The binder covered a mostly helical surface on its target, a transporter from Legionella. A stretch rich in hydrophobic side chains led into a short loop, and beside these lay helices bearing many charged and polar groups.

The target had this sequence: MAIRYLSFNLRINKLLSKVLLLFLISISHTMASEQPVSKVTIPGTVPELLQEMDEYGLAIYKDLEMNRLSEVRQHAFVILDLINALPELSQDLSPKQLKNVQSHIDAISHLIPDLIKSSDANDKKTTQRHLDKMQKLLNQLHTYYLKQKTGHFN

The starting design, an 80-residue minibinder of two helices, had this one: NFFLRIIEFIRRLYERLIRRLRRKLRRLQRQLREYGRVDRELAERLRDSIRRTKRQLRIAERQFRALLALKKIVKFIQSQ

The two are predicted to dock like this:
């Protein structure tokens, strides 16, 4: 009688532990499962996301250098997807730092349609000016995540 | 109780996730209102992002309710 009840309780506790673990796994999956319409996979970590934003910023500079303004819009769309994923990955920031991050995201977001309009109009100088403003904001955005040990380059 | 402490920890994680998804949804909806007339492809990408965020929010809210039901079950079992 008592051994049977002890075995039942141990099995219930084991089941509850497994169920609670599944909830934790489900949270992590939901937080990581952001899938944009762009064909670019959104990184699951802040350092990788920031690096990918830098790479796409450089890609727009290359578009301008090669006079391929029709390519700018697709790279700008990826940057928008990346910056929209950033606040939800930024769990370790203070409320003040997160406010600053969201302010920079808003400013970069406003530049996206400006880049599209100027590049569609084949206006290289205006597109360069918008890109330079965006790059300055991206560099400032990096400073809110600065941990010198965790991926600071070279 | 150990399991009820774990459930409360997970509940707080779900509340954070739901708040984050609601903030993201508001941001995307604002972007669609402001930028959707500028470019058709941009508007379509924003609508798709909104649909995905709404789906994620529904899933998170459903899982949160399931966790609250589990909490009731755990309390019932432990009262036996």
């Amino acid at each position: 009688m008592a051994i049977r009840y002890l075995s039942f309780n141990l099995r219930i506790n084991k089941l509850l532990s497994k169920v609670l673990l599944l909830f934790l796994i489900s949270i992590s999956h939901t937080m990581a499962s952001e899938q944009p319409v762009s064909k670019v996979t959104i990184p699951g970590t802040v350092p990788e996301l920031l690096q990918e934003m830098d790479e796409y910023g450089l890609a727009i500079y290359k578009d301008l250098e090669m006079n391929r303004l029709s390519e700018v819009r697709q790279h700008a769309f990826v940057i928008l997807d990346l910056i929209n994923a950033l606040p939800e990955l930024s769990q370790d920031l203070s409320p003040k730092q997160l406010k600053n991050v969201q302010s920079h995201i808003d400013a970069i977001s406003h530049l996206i349609p400006d880049l599209i309009k100027s590049s569609d109009a084949n206006d290289k100088k205006t597109t360069q000016r918008h890109l330079d403003k965006m790059q300055k904001l991206l560099n400032q955005l990096h400073t809110y995540y600065l941990k010198q040990k965790t991926g600071h380059f070279n | 109780n150990f399991f009820l402490r774990i459930i409360e920890f997970i509940r707080r994680l779900y509340e954070r996730l739901i708040r984050r998804l609601r903030r993201k949804l508001r941001r995307l909806q604002r972007q669609l209102r402001e930028y959707g007339r500028v470019d058709r492809e941009l508007a379509e990408r924003l609508r798709d992002s909104i649909r995905r965020t709404k789906r994620q929010l529904r899933i998170a809210e459903r899982q949160f309710r399931a966790l609250l039901a589990l909490k009731k079950i755990v309390k019932f079992i432990q009262s036996q």

Every structure and every effect on binding described here was computed, not measured.

The first trial changed R to K at position 45, in the binder's second helix, where arginine had touched target V37 and F77 and paired with D81. The prediction placed it about level with the starting design, which was retained. Lysine kept only F77, suggesting that the salt bridge was dispensable.

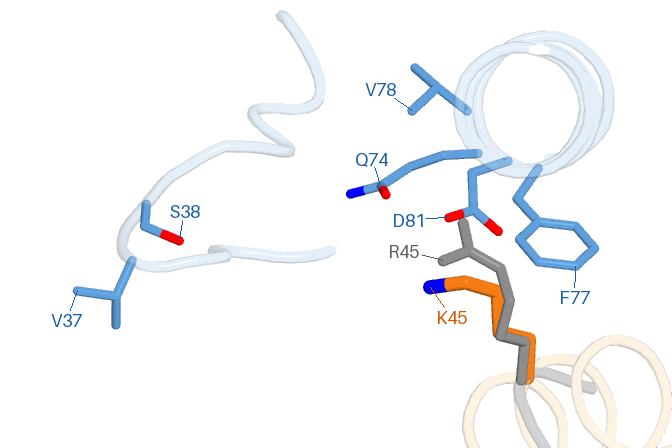
R to K at position 45, with the old side chain gray, the new one orange and target residues, including V37, F77 and D81, blue. Here and below, any dashes link polar atoms that lie close in one sampled model; only those that persist from model to model count as bonds in the text.

Next came D to V at position 39, in the binder's loop. Aspartate had paired with target R73 and touched I116, close to the like-charged D120. The predicted hold was far looser. Valine left the binder without a reliable placement, perhaps because this charged neighborhood needed a polar side chain.

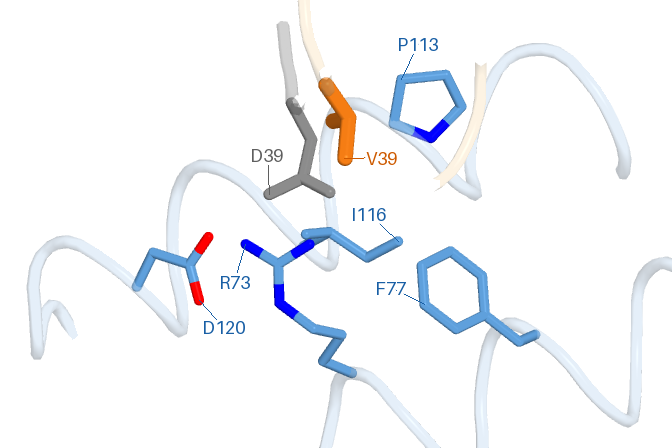
D to V at position 39, with target R73, I116 and D120.

The third trial changed I to V at position 6, where the first helix rested on target L20. This binder was expected to bind about as strongly, and was not kept. Valine still reached L20, so the extra methyl group apparently mattered little.

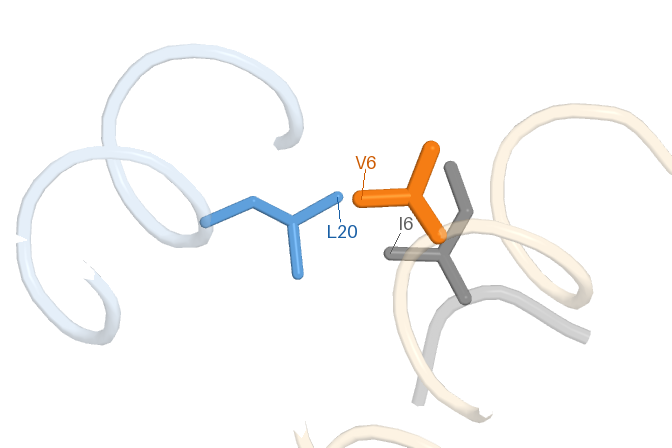
I to V at position 6, with target L20.

Trial four combined E to T at position 41 with L to M at position 67, both in the second helix. Glutamate had paired with target R73, hydrogen-bonded to Q74 and touched F77, while leucine lay against F23. Binding was expected to fall sharply. No dependable complex emerged, and neither substitution could be blamed alone.

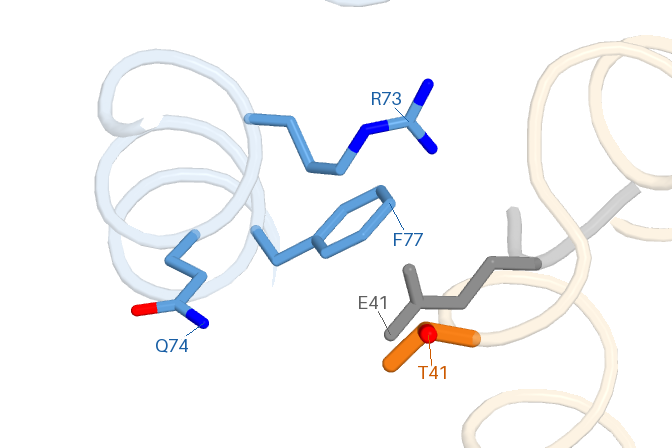
E to T at position 41, with target R73, Q74 and F77.

Trial five made E to A at position 34, which had grazed target H110, and E to D at position 41, the partner of target R73. Predicted binding roughly held, and the starting design stayed. Alanine made no lasting contact. Aspartate lost target Q74 but kept R73 and F77, so a shorter acid seemed sufficient.

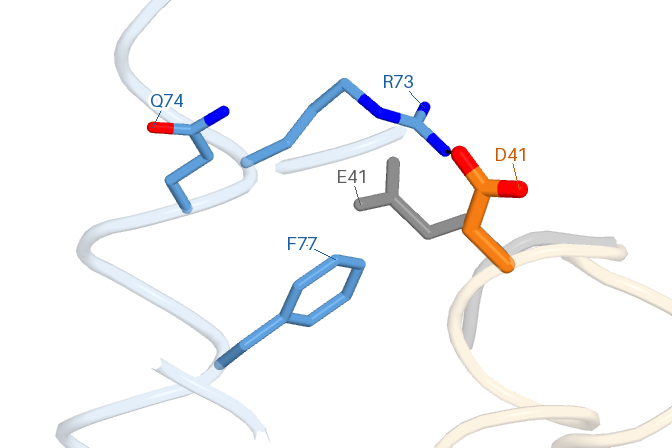
E to D at position 41, with target R73, Q74 and F77.

Trial six joined L to W at position 13, which had rested on target I27, with E to Y at position 41, beside target R73. The modelled association was far weaker, with no trustworthy arrangement. Added bulk or the lost charge could have been responsible.

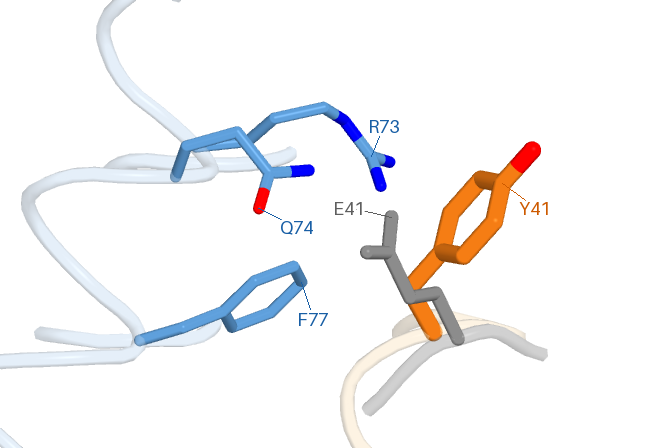
E to Y at position 41, overlaid on the earlier pose, with target R73, Q74 and F77.

Trial seven combined Q to L at position 31, E to Y at position 41 and L to Q at position 67. Binder Q31 had hydrogen-bonded to target N84 and S109, while the others met the R73 patch and F23. The prediction fell far below the best design so far. Without a credible placement, the contacts could not separate the causes.

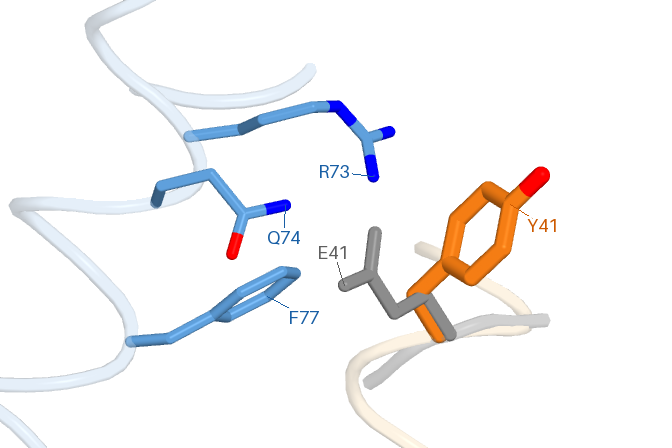
E to Y at position 41, with this variant laid onto the earlier pose beside target R73, Q74 and F77.

Trial eight made E to D at position 34, near target H110, and E to N at position 41, opposite target R73. The computed hold was looser. The binder shifted, aspartate found no steady partner, and asparagine met target N139. Losing the charge facing R73 may have removed an anchor.

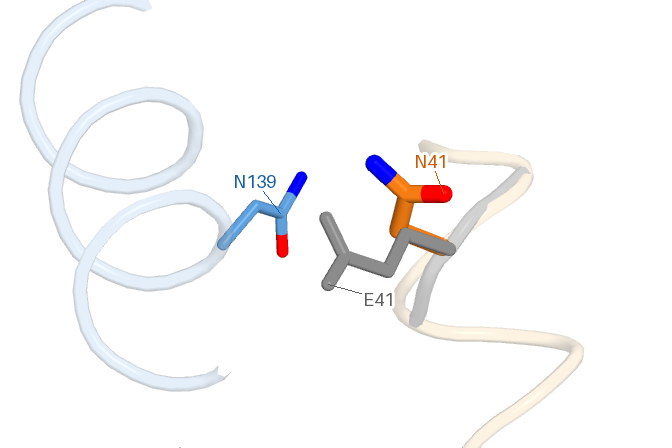
E to N at position 41, with the old binder laid onto the new pose beside target N139.

Trial nine changed only that partner of target R73, with E to S at position 41. This binder was predicted to bind more weakly. Serine had no stable contact, and binder Y35 lost some of its grip on target H110. This isolated substitution supported the inference that position 41 needed an acid.

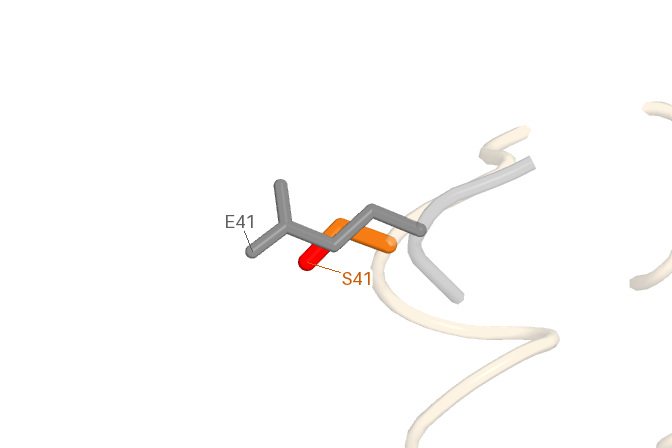
E to S at position 41, with the old binder laid onto the new pose and no target residue close enough to draw.

Trial ten made F to W at position 3, which had lain against target N13, L16, S17 and L20, and R to Q at position 52, which had hydrogen-bonded to the backbone of target Q35. Binding was expected to rise, and both were carried forward. Tryptophan kept the packing and added a hydrogen bond to N13, while glutamine only brushed S33 and Q35. The indole ring plausibly helped, though it was not tested alone.

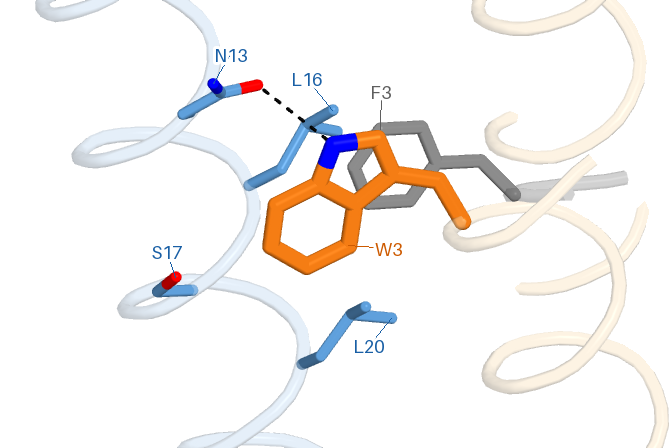
F to W at position 3, with target N13, L16, S17 and L20.

Trial eleven brought E to T at position 41, Q to Y at position 52 and L to K at position 70. The old residues had, respectively, paired with target R73, brushed Q35 and skimmed the patch around L20. Predicted binding worsened greatly, leaving no reliable complex. Removing the acid and putting a charge near hydrophobic residues were both plausible causes.

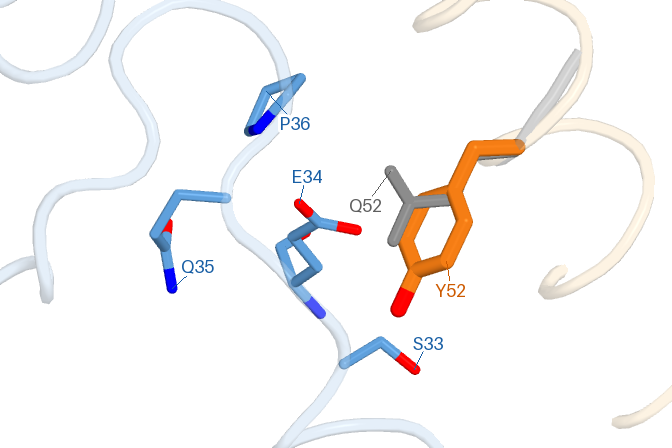
Q to Y at position 52, overlaid on the earlier pose, with target S33, E34, Q35 and P36.

Trial twelve changed R to H at position 45, where arginine now touched target V37 and F77 and hydrogen-bonded to the V37 backbone. The modelled association was stronger, making this the best design so far. Histidine nestled against V37, S38 and F77 and hydrogen-bonded to D81. Its compact, polar ring probably suited this mixed surface.

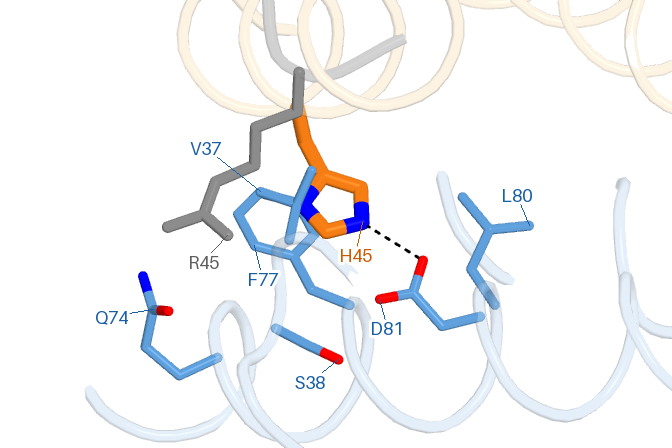
R to H at position 45, with target V37, S38, F77 and D81.

Trial thirteen made H to V at position 45, in that same niche, and Q to L at position 63, which had grazed target F23 and S26. The calculation placed it far below the best design so far. The binder moved, putting valine against target A107, H110 and L111, with leucine on F23. Either lost polar group might have helped position it.

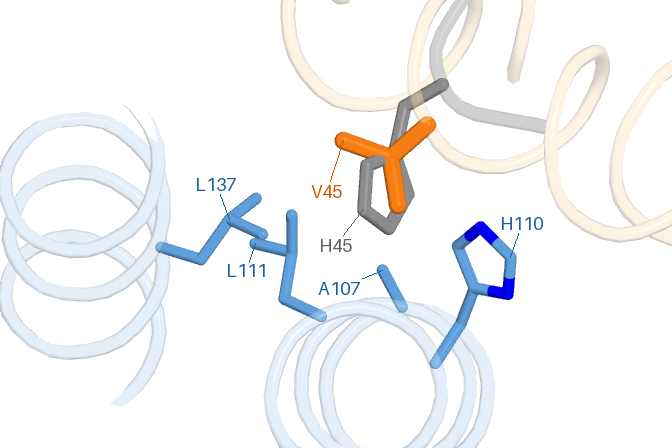
H to V at position 45, with the old binder laid onto the new pose beside target A107, H110 and L111.

Trial fourteen combined L to R at position 28, Y to K at position 35 and Q to M at position 56. Tyrosine had hydrogen-bonded to target S109 and H110 and touched P113; leucine had skimmed N84, and glutamine T30, S33 and E34. The predicted hold was much looser. Arginine met N84 and methionine met T30 and E34. Lysine kept tyrosine's packing partners but lost its hydrogen bonds, one possible cause.

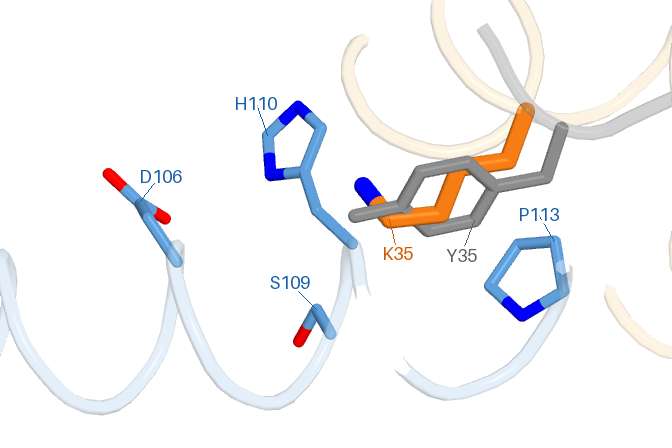
Y to K at position 35, with target S109, H110 and P113.

Trial fifteen made L to M at position 21, D to N at position 39 and A to P at position 66. Leucine had lacked a steady partner, aspartate had paired with target R73, and alanine had touched F23. Expected binding was about as strong, and none was kept. Methionine grazed target T30 and E34, and proline stayed on F23. Asparagine kept I116 and hydrogen-bonded to D120, perhaps offsetting the lost salt bridge as valine could not.

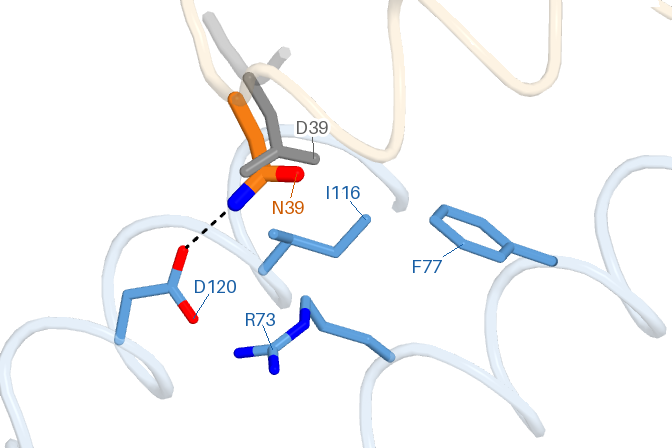
D to N at position 39, with target R73, I116 and D120.

Trial sixteen brought R to V at position 20, Q to R at position 56 and L to F at position 70. The old residues had, respectively, touched target E88, skimmed the region of T30 and E34, and rested on L20. Binding was expected to rise, and all three were kept. Valine touched target E88 and Q91, arginine paired with E34 and E88 and hydrogen-bonded to the T30 backbone, and phenylalanine covered L16, V19, L20 and F23. Charge pairing and fuller packing may both have contributed.

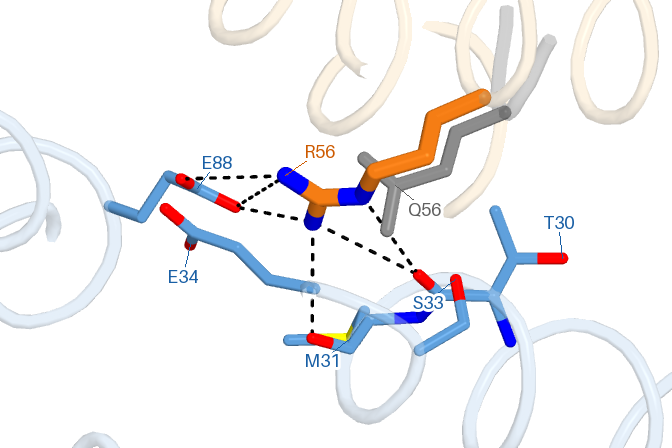
Q to R at position 56, with target T30, E34 and E88.

Trial seventeen combined I to V at position 6, on target L20, with H to F at position 45 and Q to L at position 63, which had hydrogen-bonded to target D81 and T30, respectively. Predicted binding worsened greatly. Valine kept L20, phenylalanine filled histidine's niche and reached L80, and leucine met S26, but those hydrogen bonds vanished. Since valine had been tolerated earlier, suspicion fell on positions 45 and 63, again inseparable.

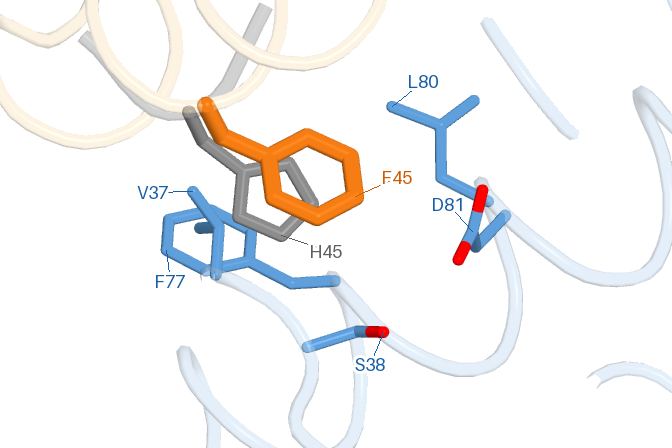
H to F at position 45, with target V37, F77, L80 and D81.

The best design overall came from trial sixteen. Carrying W3, V20, H45, Q52, R56 and F70, it was predicted to bind far better than the start, with a confidently modelled interface.

Its sequence was: NFWLRIIEFIRRLYERLIRVLRRKLRRLQRQLREYGRVDRELAEHLRDSIRQTKRRLRIAERQFRALLAFKKIVKFIQSQ

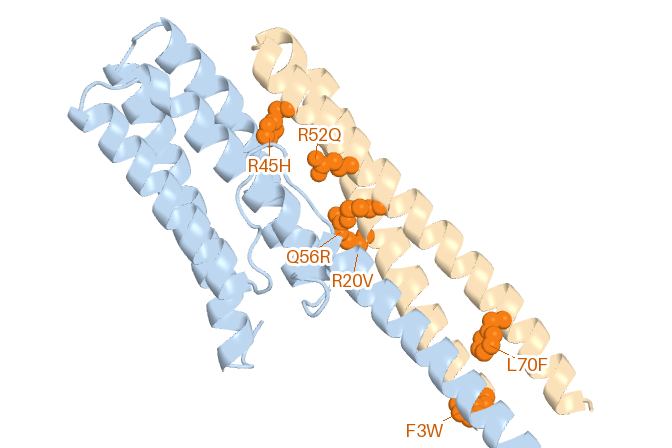
The whole final complex, with the target pale blue, the binder pale orange and side chains that differ from the start as orange spheres.

On the target's hydrophobic helix, the predictions favored designs with large aromatics at binder positions 3 and 70, alongside I10, Y14 and L67. On the polar surface, they favored an acid at 41 facing target R73, a polar residue at 39 and histidine at 45, the only gain isolated to one substitution. The preferred design also offered arginine at 56 to target E34 and E88, and kept hydrogen-bonding side chains at binder positions 31, 35 and 63, though that evidence came from combined substitutions. The predictions argued against removing the charge at 41, placing valine at 39, or making 45 and 63 hydrophobic together.